# Fitting a minibinder to a Flavobacteriales thioesterase

A phenylalanine at the end of a β-strand is the landmark of this site on a thioesterase from unclassified Flavobacteriales. The strand offers backbone hydrogen bonds, and the neighboring helices offer hydrophobic side chains. All structures and changes in binding described here are computed, and none has been checked by experiment.

Target sequence: MFKFHLFLLAKLPSAFFAGVRLKSISDNACSSTIKHRWINQNPFGSIYFAVLAMSAELTTGTLVLQKIRNSKQPISMLVTQQKGTFLKKAKGKITFTCSDGKIIDNALQNTIASSEGQTFWMESVGKDEQNETVAIFNFEWSIKLKTQQTNNQIDI

Starting binder, 68 residues: DVAAAPTITLTRDGDDITGEFTPEKKSPDPDIPPFTPEELDAAIAAAVEMNRFWLSITEGDEDDPLDN

Predicted starting complex, target first:
Amino acid sequence: MFKFHLFLLAKLPSAFFAGVRLKSISDNACSSTIKHRWINQNPFGSIYFAVLAMSAELTTGTLVLQKIRNSKQPISMLVTQQKGTFLKKAKGKITFTCSDGKIIDNALQNTIASSEGQTFWMESVGKDEQNETVAIFNFEWSIKLKTQQTNNQIDI
Amino acid sequence: DVAAAPTITLTRDGDDITGEFTPEKKSPDPDIPPFTPEELDAAIAAAVEMNRFWLSITEGDEDDPLDN
Repeated sequence: MFKFHLFLLAKLPSAFFAGVRLKSISDNACSSTIKHRWINQNPFGSIYFAVLAMSAELTTGTLVLQKIRNSKQPISMLVTQQKGTFLKKAKGKITFTCSDGKIIDNALQNTIASSEGQTFWMESVGKDEQNETVAIFNFEWSIKLKTQQTNNQIDI
Repeated sequence: DVAAAPTITLTRDGDDITGEFTPEKKSPDPDIPPFTPEELDAAIAAAVEMNRFWLSITEGDEDDPLDN
């Protein structure tokens, strides 16, 4: 956890200084936290949409990254679509949780076998301190086994 | 790179509201706050930045990989 936050600070300082933190990670589940602060609030007194989206995406992407690293294969990853559903104002501490880690396994096997890009959807649900859902995000992830012919090129 | 910005879709009660995000239009529901044009621009920028982060972290020991 500490090493991940150092890397987050170095490579994604906007999320780090907005207060986005990884809370927990297991083989197939990940959670993050974000607290309502005056620096990350919108004009209506709730957490800025982009900050919520980053917190949610981190829970999905960390699972994807973990699976890719365990495969020991050179695989790229990025988000191609994002859907947000908002149910109430995001105030206080919001915890985003994704439990969709198993969905990644099939796509990972397929891109390793075929070198073709694979897409899949993952969901992250944000809950407040009263355990009420404030937002639901869905991300379409794209992963692809990298080619050996273009060492300085990432297929995006 | 041009990690192309992800497509962003917003919904309310199952309805797509992405096109309702204009300065002249306000959400009437006080429990679902409206989005400003600035918030949408920030969300697009954040999505691109997140994709750069994911690409960077999968590249191994390069801290600042060159964009195409």

That phenylalanine is the target's Phe86. The binder begins with a strand lying along the target's Thr80 to Gly84, a loop covering Phe86, and a helix running from the target's Phe49 toward Leu65. Each candidate carries mutations in the binder and is compared with the reference, the best design up to that point.

## The loops and the start of the helix

Q: What happens when Glu38, early in the binder's helix, is changed to Tyr?

A: The calculation has no real preference. Glu38 has no lasting contact with the target, and the tyrosine only grazes the target's Tyr48. An aromatic ring probably needs closer packing to contribute. Glu38 stays.

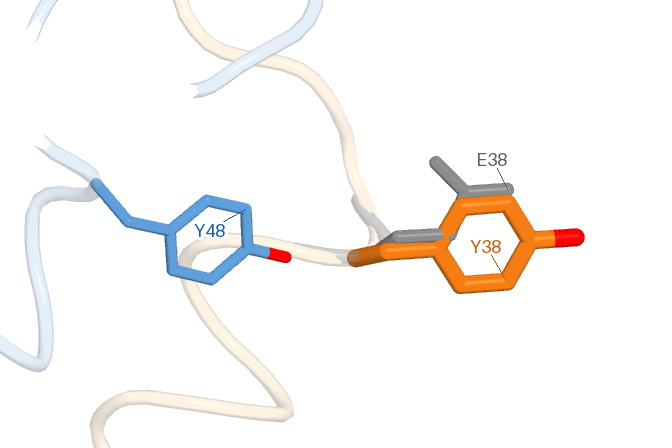
Glu38 to Tyr beside the target's Tyr48, with the old side chain in gray, the new one in orange and target residues in blue. Here and below, any dashes link polar atoms that lie close in one sampled model; the discussion ignores those that don't recur across predictions.

Q: How does Asp31 to Glu, in the loop before the helix, fare?

A: It comes out about even and is not kept. Both acids merely brush the target's Lys88 and Lys89. Opposite charges attract, but the extra methylene brings no firmer contact.

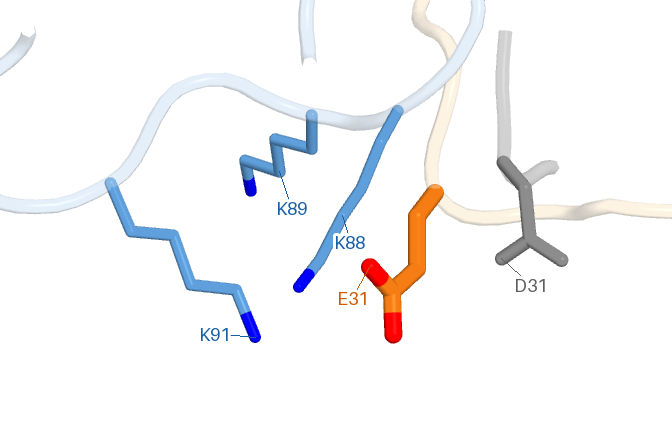
Asp31 to Glu, with the target's Lys88, Lys89 and Lys91.

Q: What does Glu39 to Ala do near the start of the helix?

A: It is strongly favored by the calculation and becomes the reference. Glu39 lies against the target's Asn42 and Tyr48 and hydrogen-bonds to the backbone of Phe49, whereas alanine rests on Ser46 and Phe49. The pose shifts too: the binder's Pro6 leaves the target's Val79 and Thr80 to form a backbone hydrogen bond with Phe86. A small, uncharged side chain may let the binder settle differently, outweighing the lost glutamate bond.

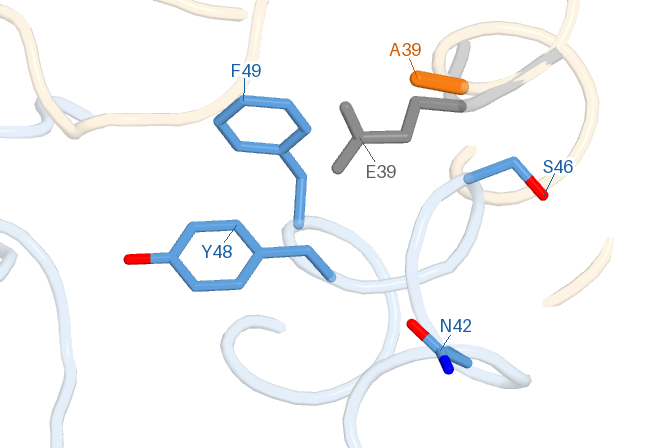
Glu39 to Ala, with the target's Asn42, Ser46, Tyr48 and Phe49.

Q: What is the effect of Ala5 to Ser, just ahead of the binder's strand?

A: Predicted binding is essentially unchanged. Either residue only skims the target's Thr85, Phe86 and Leu87, and the added hydroxyl finds no steady partner there. Ala5 remains.

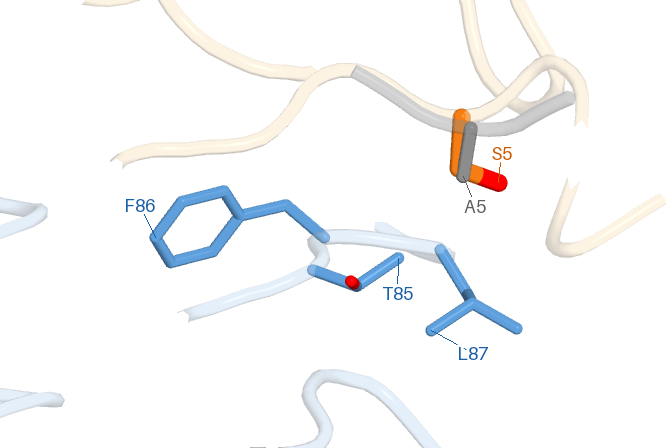
Ala5 to Ser near the target's Thr85, Phe86 and Leu87.

Q: How does Pro28 to Val, in the loop before the helix, compare?

A: The calculation favors it, and Val28 joins Ala39 in the reference. Proline and valine both sit against the target's Leu87, so the contacts do not explain the gain. A branched side chain or a less constrained backbone might suit this hydrophobic spot.

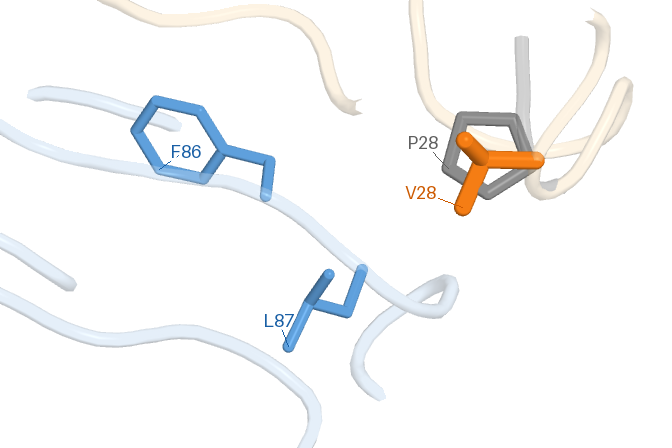
Pro28 to Val, with the target's Phe86 and Leu87.

## The middle of the helix and the tail

Q: What follows from reversing a charge in mid-helix, Glu49 to Arg?

A: The candidate is neither favored nor disfavored, so Glu49 stays. Glutamate hydrogen-bonds to the target's Ser14, while arginine simply leans on it. Neither that bond nor the sign of the charge appears decisive.

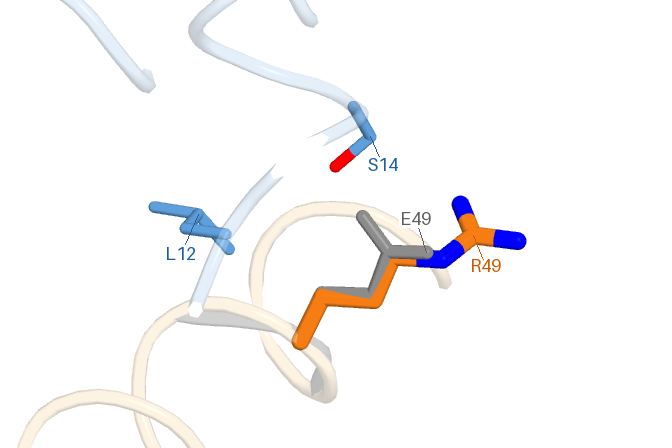
Glu49 to Arg, with the target's Leu12 and Ser14.

Q: What about Leu66 to Met, in the binder's C-terminal tail?

A: The calculation rates the two alike. Leucine touches the target's Phe4, Leu65 and Gln66, and the more flexible methionine trades Phe4 for Arg69. The exchange brings no evident benefit and is dropped.

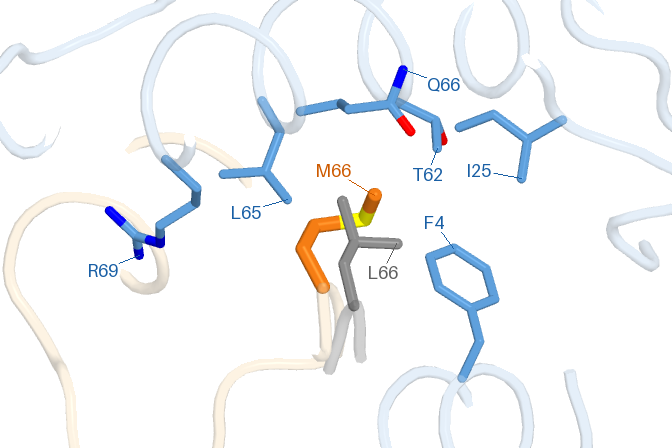
Leu66 to Met, with target residues including Phe4, Leu65, Gln66 and Arg69.

Q: How does the helix respond to Ala46 to Ile?

A: There is little predicted change, and Ala46 is retained. Alanine meets the target's Met54, and isoleucine reaches Ala50 as well. The patch seems to have room for more hydrophobic bulk without rewarding it.

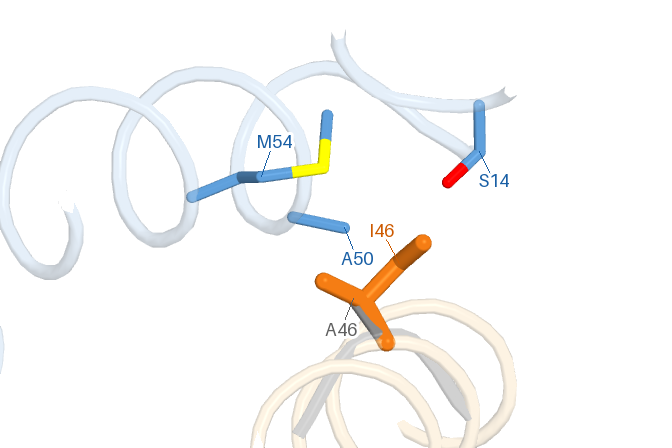
Ala46 to Ile, with the target's Ser14, Ala50 and Met54.

## The strand and the helix beside it

Q: What results from Leu10 to Tyr in the binder's strand?

A: It is strongly disfavored by the calculation and is discarded. Leu10 lies against the target's Gln82 and pairs with its backbone. Tyrosine instead pairs with Thr80 and touches Val79. The binder's Ile8 likewise slips from the target's Gly84 to Gln82, and its Pro6 loses the bond to Phe86. The larger ring may not fit leucine's place, pushing the strand out of register, meaning that its backbone pairs with different partners.

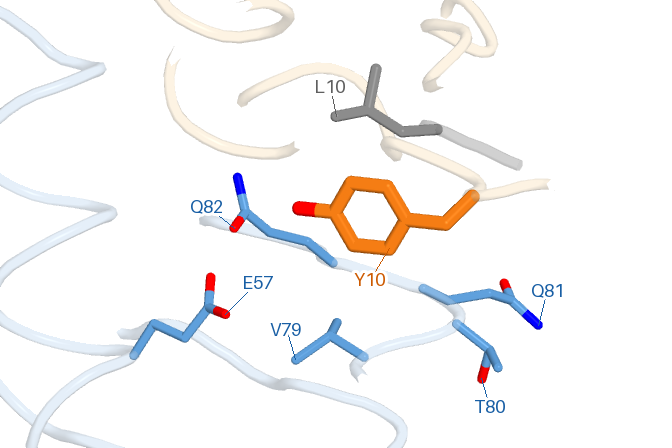
Leu10 to Tyr, with the old binder laid onto the new pose and target residues including Val79, Thr80 and Gln82.

Q: Where does Ala39 to Gly, early in the helix, leave the design?

A: The calculation disfavors it, so Ala39 stays. Alanine's methyl group rests on the target's Ser46 and Phe49, while glycine hardly reaches Ser46 and loses Phe49. Glycine also tends to loosen helices. Taken with the glutamate result, this suggests that the position needs a small side chain that still fills the gap.

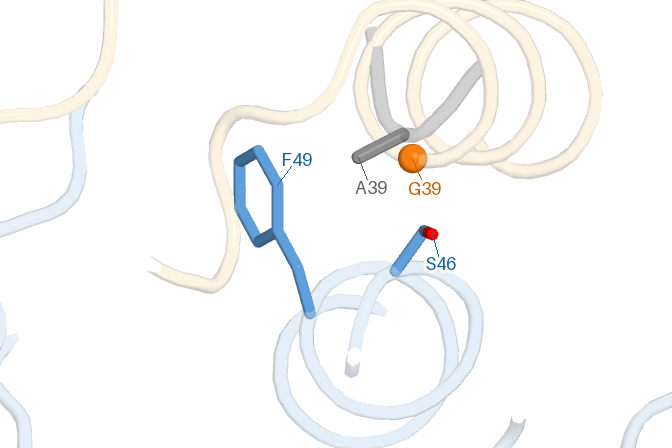
Ala39 to Gly, with the target's Ser46 and Phe49.

Q: How do Thr9 to Tyr in the strand and Ile57 to Phe late in the helix fare together?

A: The pair is heavily disfavored, and neither is kept. Phe57 preserves isoleucine's contacts with the target's Phe7, Leu65 and Arg69. Tyr9 still touches the target's Lys83 but now pairs with the backbone of Gln82 and Gly84. The binder's Pro6 leaves Phe86 for Val79 and Thr80, much as in the starting design. That return to the old pairing may be the cost, though neither mutation is tested alone.

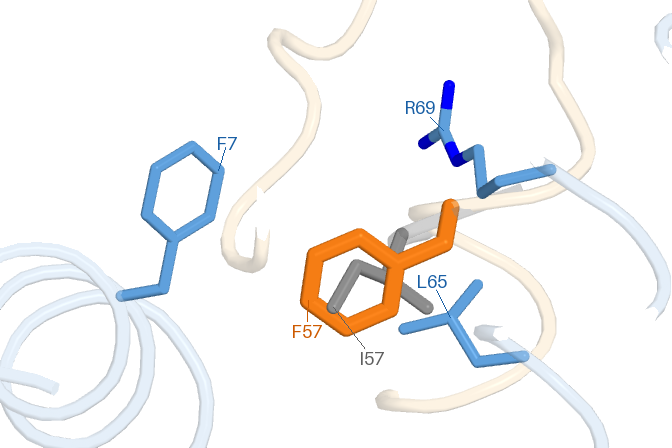
Ile57 to Phe, with the target's Phe7, Leu65 and Arg69.

Q: What does Ala46 to Leu do in mid-helix?

A: It finishes level with the reference and is set aside. Like isoleucine, leucine adds the target's Ala50 to the contact with Met54. Although leucine generally suits helices better, neither shape gains on alanine.

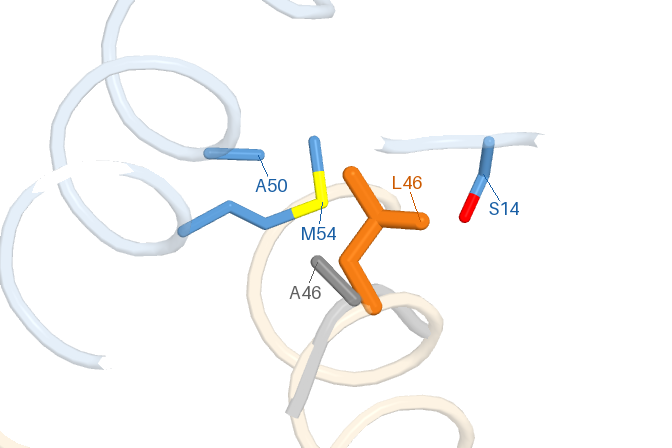
Ala46 to Leu, with the target's Ser14, Ala50 and Met54.

Q: And the next helix position, Ala47 to Val?

A: The calculation is indifferent. Both side chains make only glancing contact with the target's Gln82. The binder's Met50 picks up the target's Leu58, with no apparent payoff, and Ala47 remains.

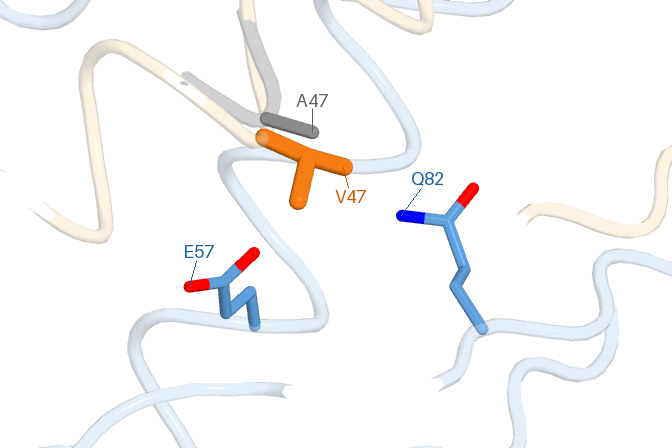
Ala47 to Val, with the target's Glu57 and Gln82.

## The helix ends and their flanking loops

Q: What comes of combining Glu38 to Gly in the helix with Pro65 to Ala in the tail?

A: This candidate is strongly disfavored and is dropped. Glycine gives up a faint contact with the target's Ser46. Pro65 lies against the target's Phe4 and Phe7, with a backbone hydrogen bond to Phe4, whereas alanine only grazes Phe7. The pose shifts, and the binder's Pro6 loses its bond to Phe86. Both mutations add backbone flexibility, which might unsettle the binder, but their effects cannot be separated.

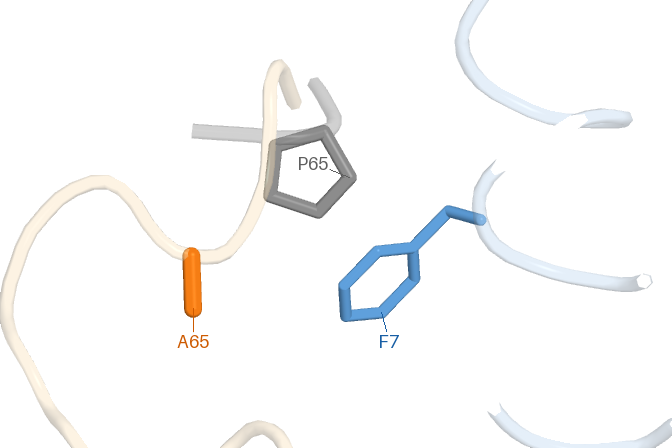
Pro65 to Ala near the target's Phe7, with the old binder laid onto the new pose.

Q: What difference does Leu66 to Phe make in the tail?

A: Hardly any, by the calculation. The ring keeps the target's Leu65 and Gln66 and exchanges Phe4 for Thr62. As with methionine, a different hydrophobic shape seems to matter little, and the reference is unchanged.

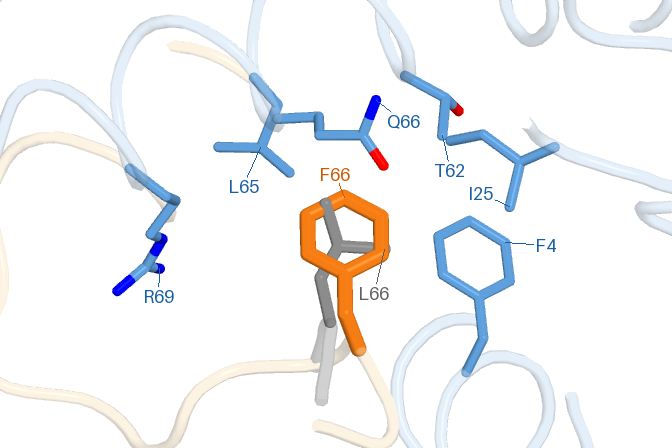
Leu66 to Phe, with target residues including Phe4, Thr62, Leu65 and Gln66.

Q: How does Ile32 to Leu, in the loop before the helix, fare alongside Leu66 to Arg in the tail?

A: The pair is favored by the calculation, and both enter the reference. Leu32 keeps isoleucine's contacts with the target's Phe86 and Lys88 but loses Phe49. Arg66 has no lasting target contact. The binder's Pro65 releases the target's Phe4 and Phe7, while its Phe53 gains Phe4. These contacts offer no clear explanation, and neither mutation can take the credit alone. The tail's packing does appear dispensable.

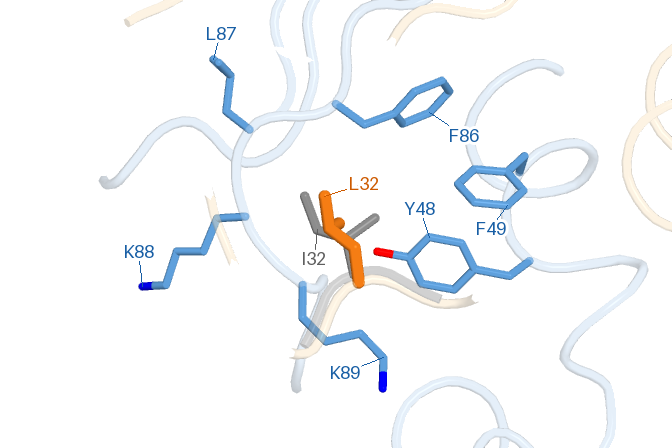
Ile32 to Leu, with target residues including Phe49, Phe86 and Lys88.

Q: What happens with Asp1 to Ser at the N-terminus plus Glu38 to Ala in the helix?

A: The calculation sees little difference, and neither is adopted. Before and after, position 1 just brushes the target's Leu87 and position 38 its Ser46, so these charges seem peripheral. The binder's Phe53 loses the target's Phe4 without evident cost.

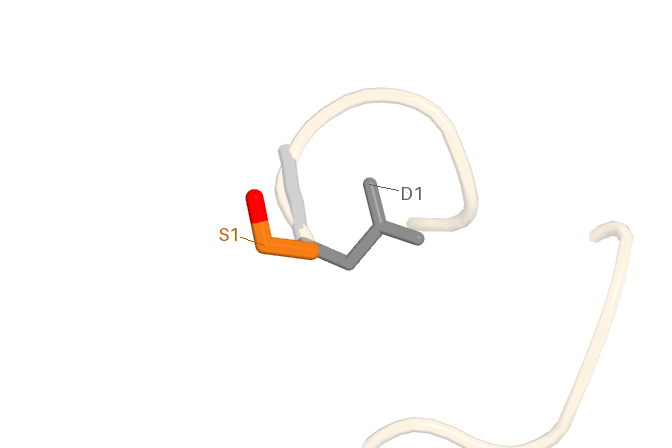
Asp1 to Ser, with no target residue close enough to be drawn.

Q: How do Phe35 to Met, just before the helix, and Thr58 to Ile, at its far end, compare with the reference?

A: They are predicted to bind about as well, and are not carried forward. Methionine covers the target's Phe49 and Phe86, as the ring does. Ile58 keeps the target's Met77 and adds Leu65 and Ile68, but loses a hydrogen bond to Lys146 made through the backbone. The binder's Leu55 also leaves the target's Leu78. Gains and losses may cancel.

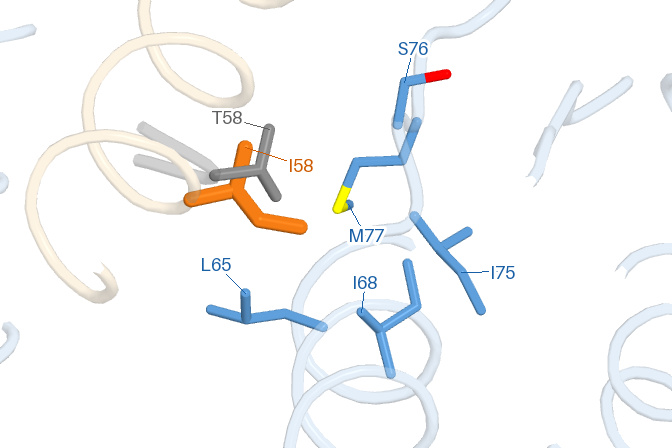
Thr58 to Ile, with target residues including Leu65, Ile68 and Met77.

Q: What is the result of Pro34 to Asn in the loop together with Phe53 to Met in the helix?

A: The calculation strongly disfavors the combination, and the reference stands. Position 34 only skims the target's Phe49 either way. Met53 keeps the target's Lys11 and Leu12 but exchanges Phe4 and Leu8 for Phe7. The binder's Val28 and Asp29 also lose their hold on the target's Leu87, Lys88 and Lys89. A looser loop, the missing aromatic ring, or both could be responsible.

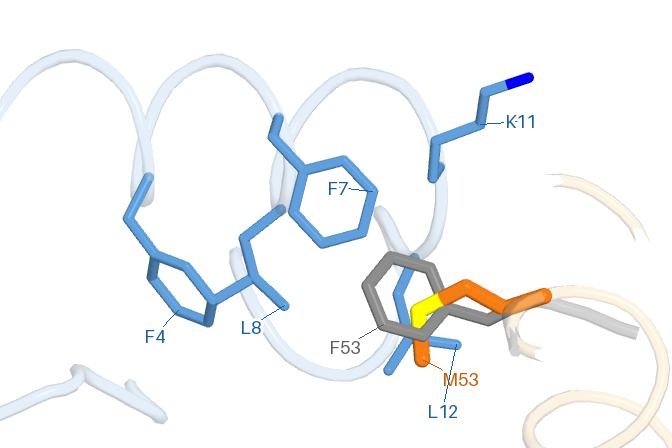
Phe53 to Met, with the target's Phe4, Phe7, Leu8, Lys11 and Leu12.

## The whole interface

The best design overall carries Pro28 to Val, Ile32 to Leu, Glu39 to Ala and Leu66 to Arg. The calculation strongly favors it over the start and models its interface with confidence.

Final binder: DVAAAPTITLTRDGDDITGEFTPEKKSVDPDLPPFTPEALDAAIAAAVEMNRFWLSITEGDEDDPRDN

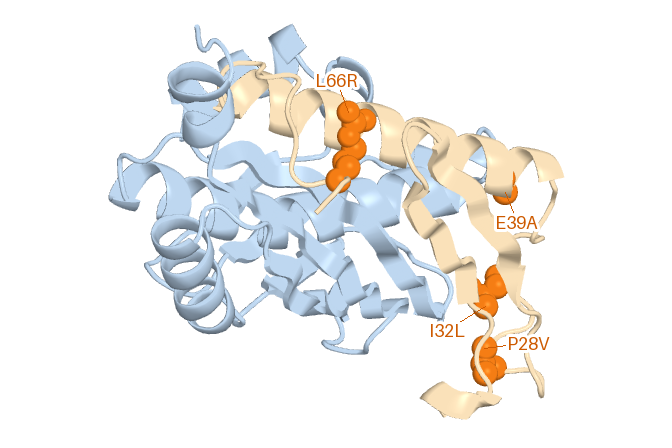
The final complex, with the target in pale blue, the binder in pale orange and the side chains that differ from the start as orange spheres.

The predictions favor a strand whose Pro6, Ile8, Leu10 and Arg12 pair with the backbone of the target's Phe86, Gly84, Gln82 and Thr80, respectively. They also favor hydrophobic cover for the target's Phe49, Phe86 and Leu87, supplied by the binder's Ile8, Val28, Leu32 and Phe35. The clearest side-chain preference is at binder position 39, where alanine against the target's Ser46 and Phe49 does better than glutamate or glycine.

Farther along the helix, the modelled interface rests on large nonpolar side chains. The binder's Met50 meets the target's Leu12 and Met54, Phe53 meets Phe4 and Leu8, and Ile57 meets Phe7 and Leu65. The binder's Trp54 lies against the target's Leu58, Gly61, Met77 and Trp141 and hydrogen-bonds to Glu57. Positions 50 and 54 are never mutated, so their importance is inferred from contacts alone.

The predictions argue against tyrosine at binder position 10 and glycine at 39. They also disfavor Tyr9 with Phe57, Gly38 with Ala65, and Asn34 with Met53, though only as pairs. Extra bulk at 46 or 47 earns little. Above all, the predictions favor keeping the binder's strand in register and its loop seated beside the target's Phe86.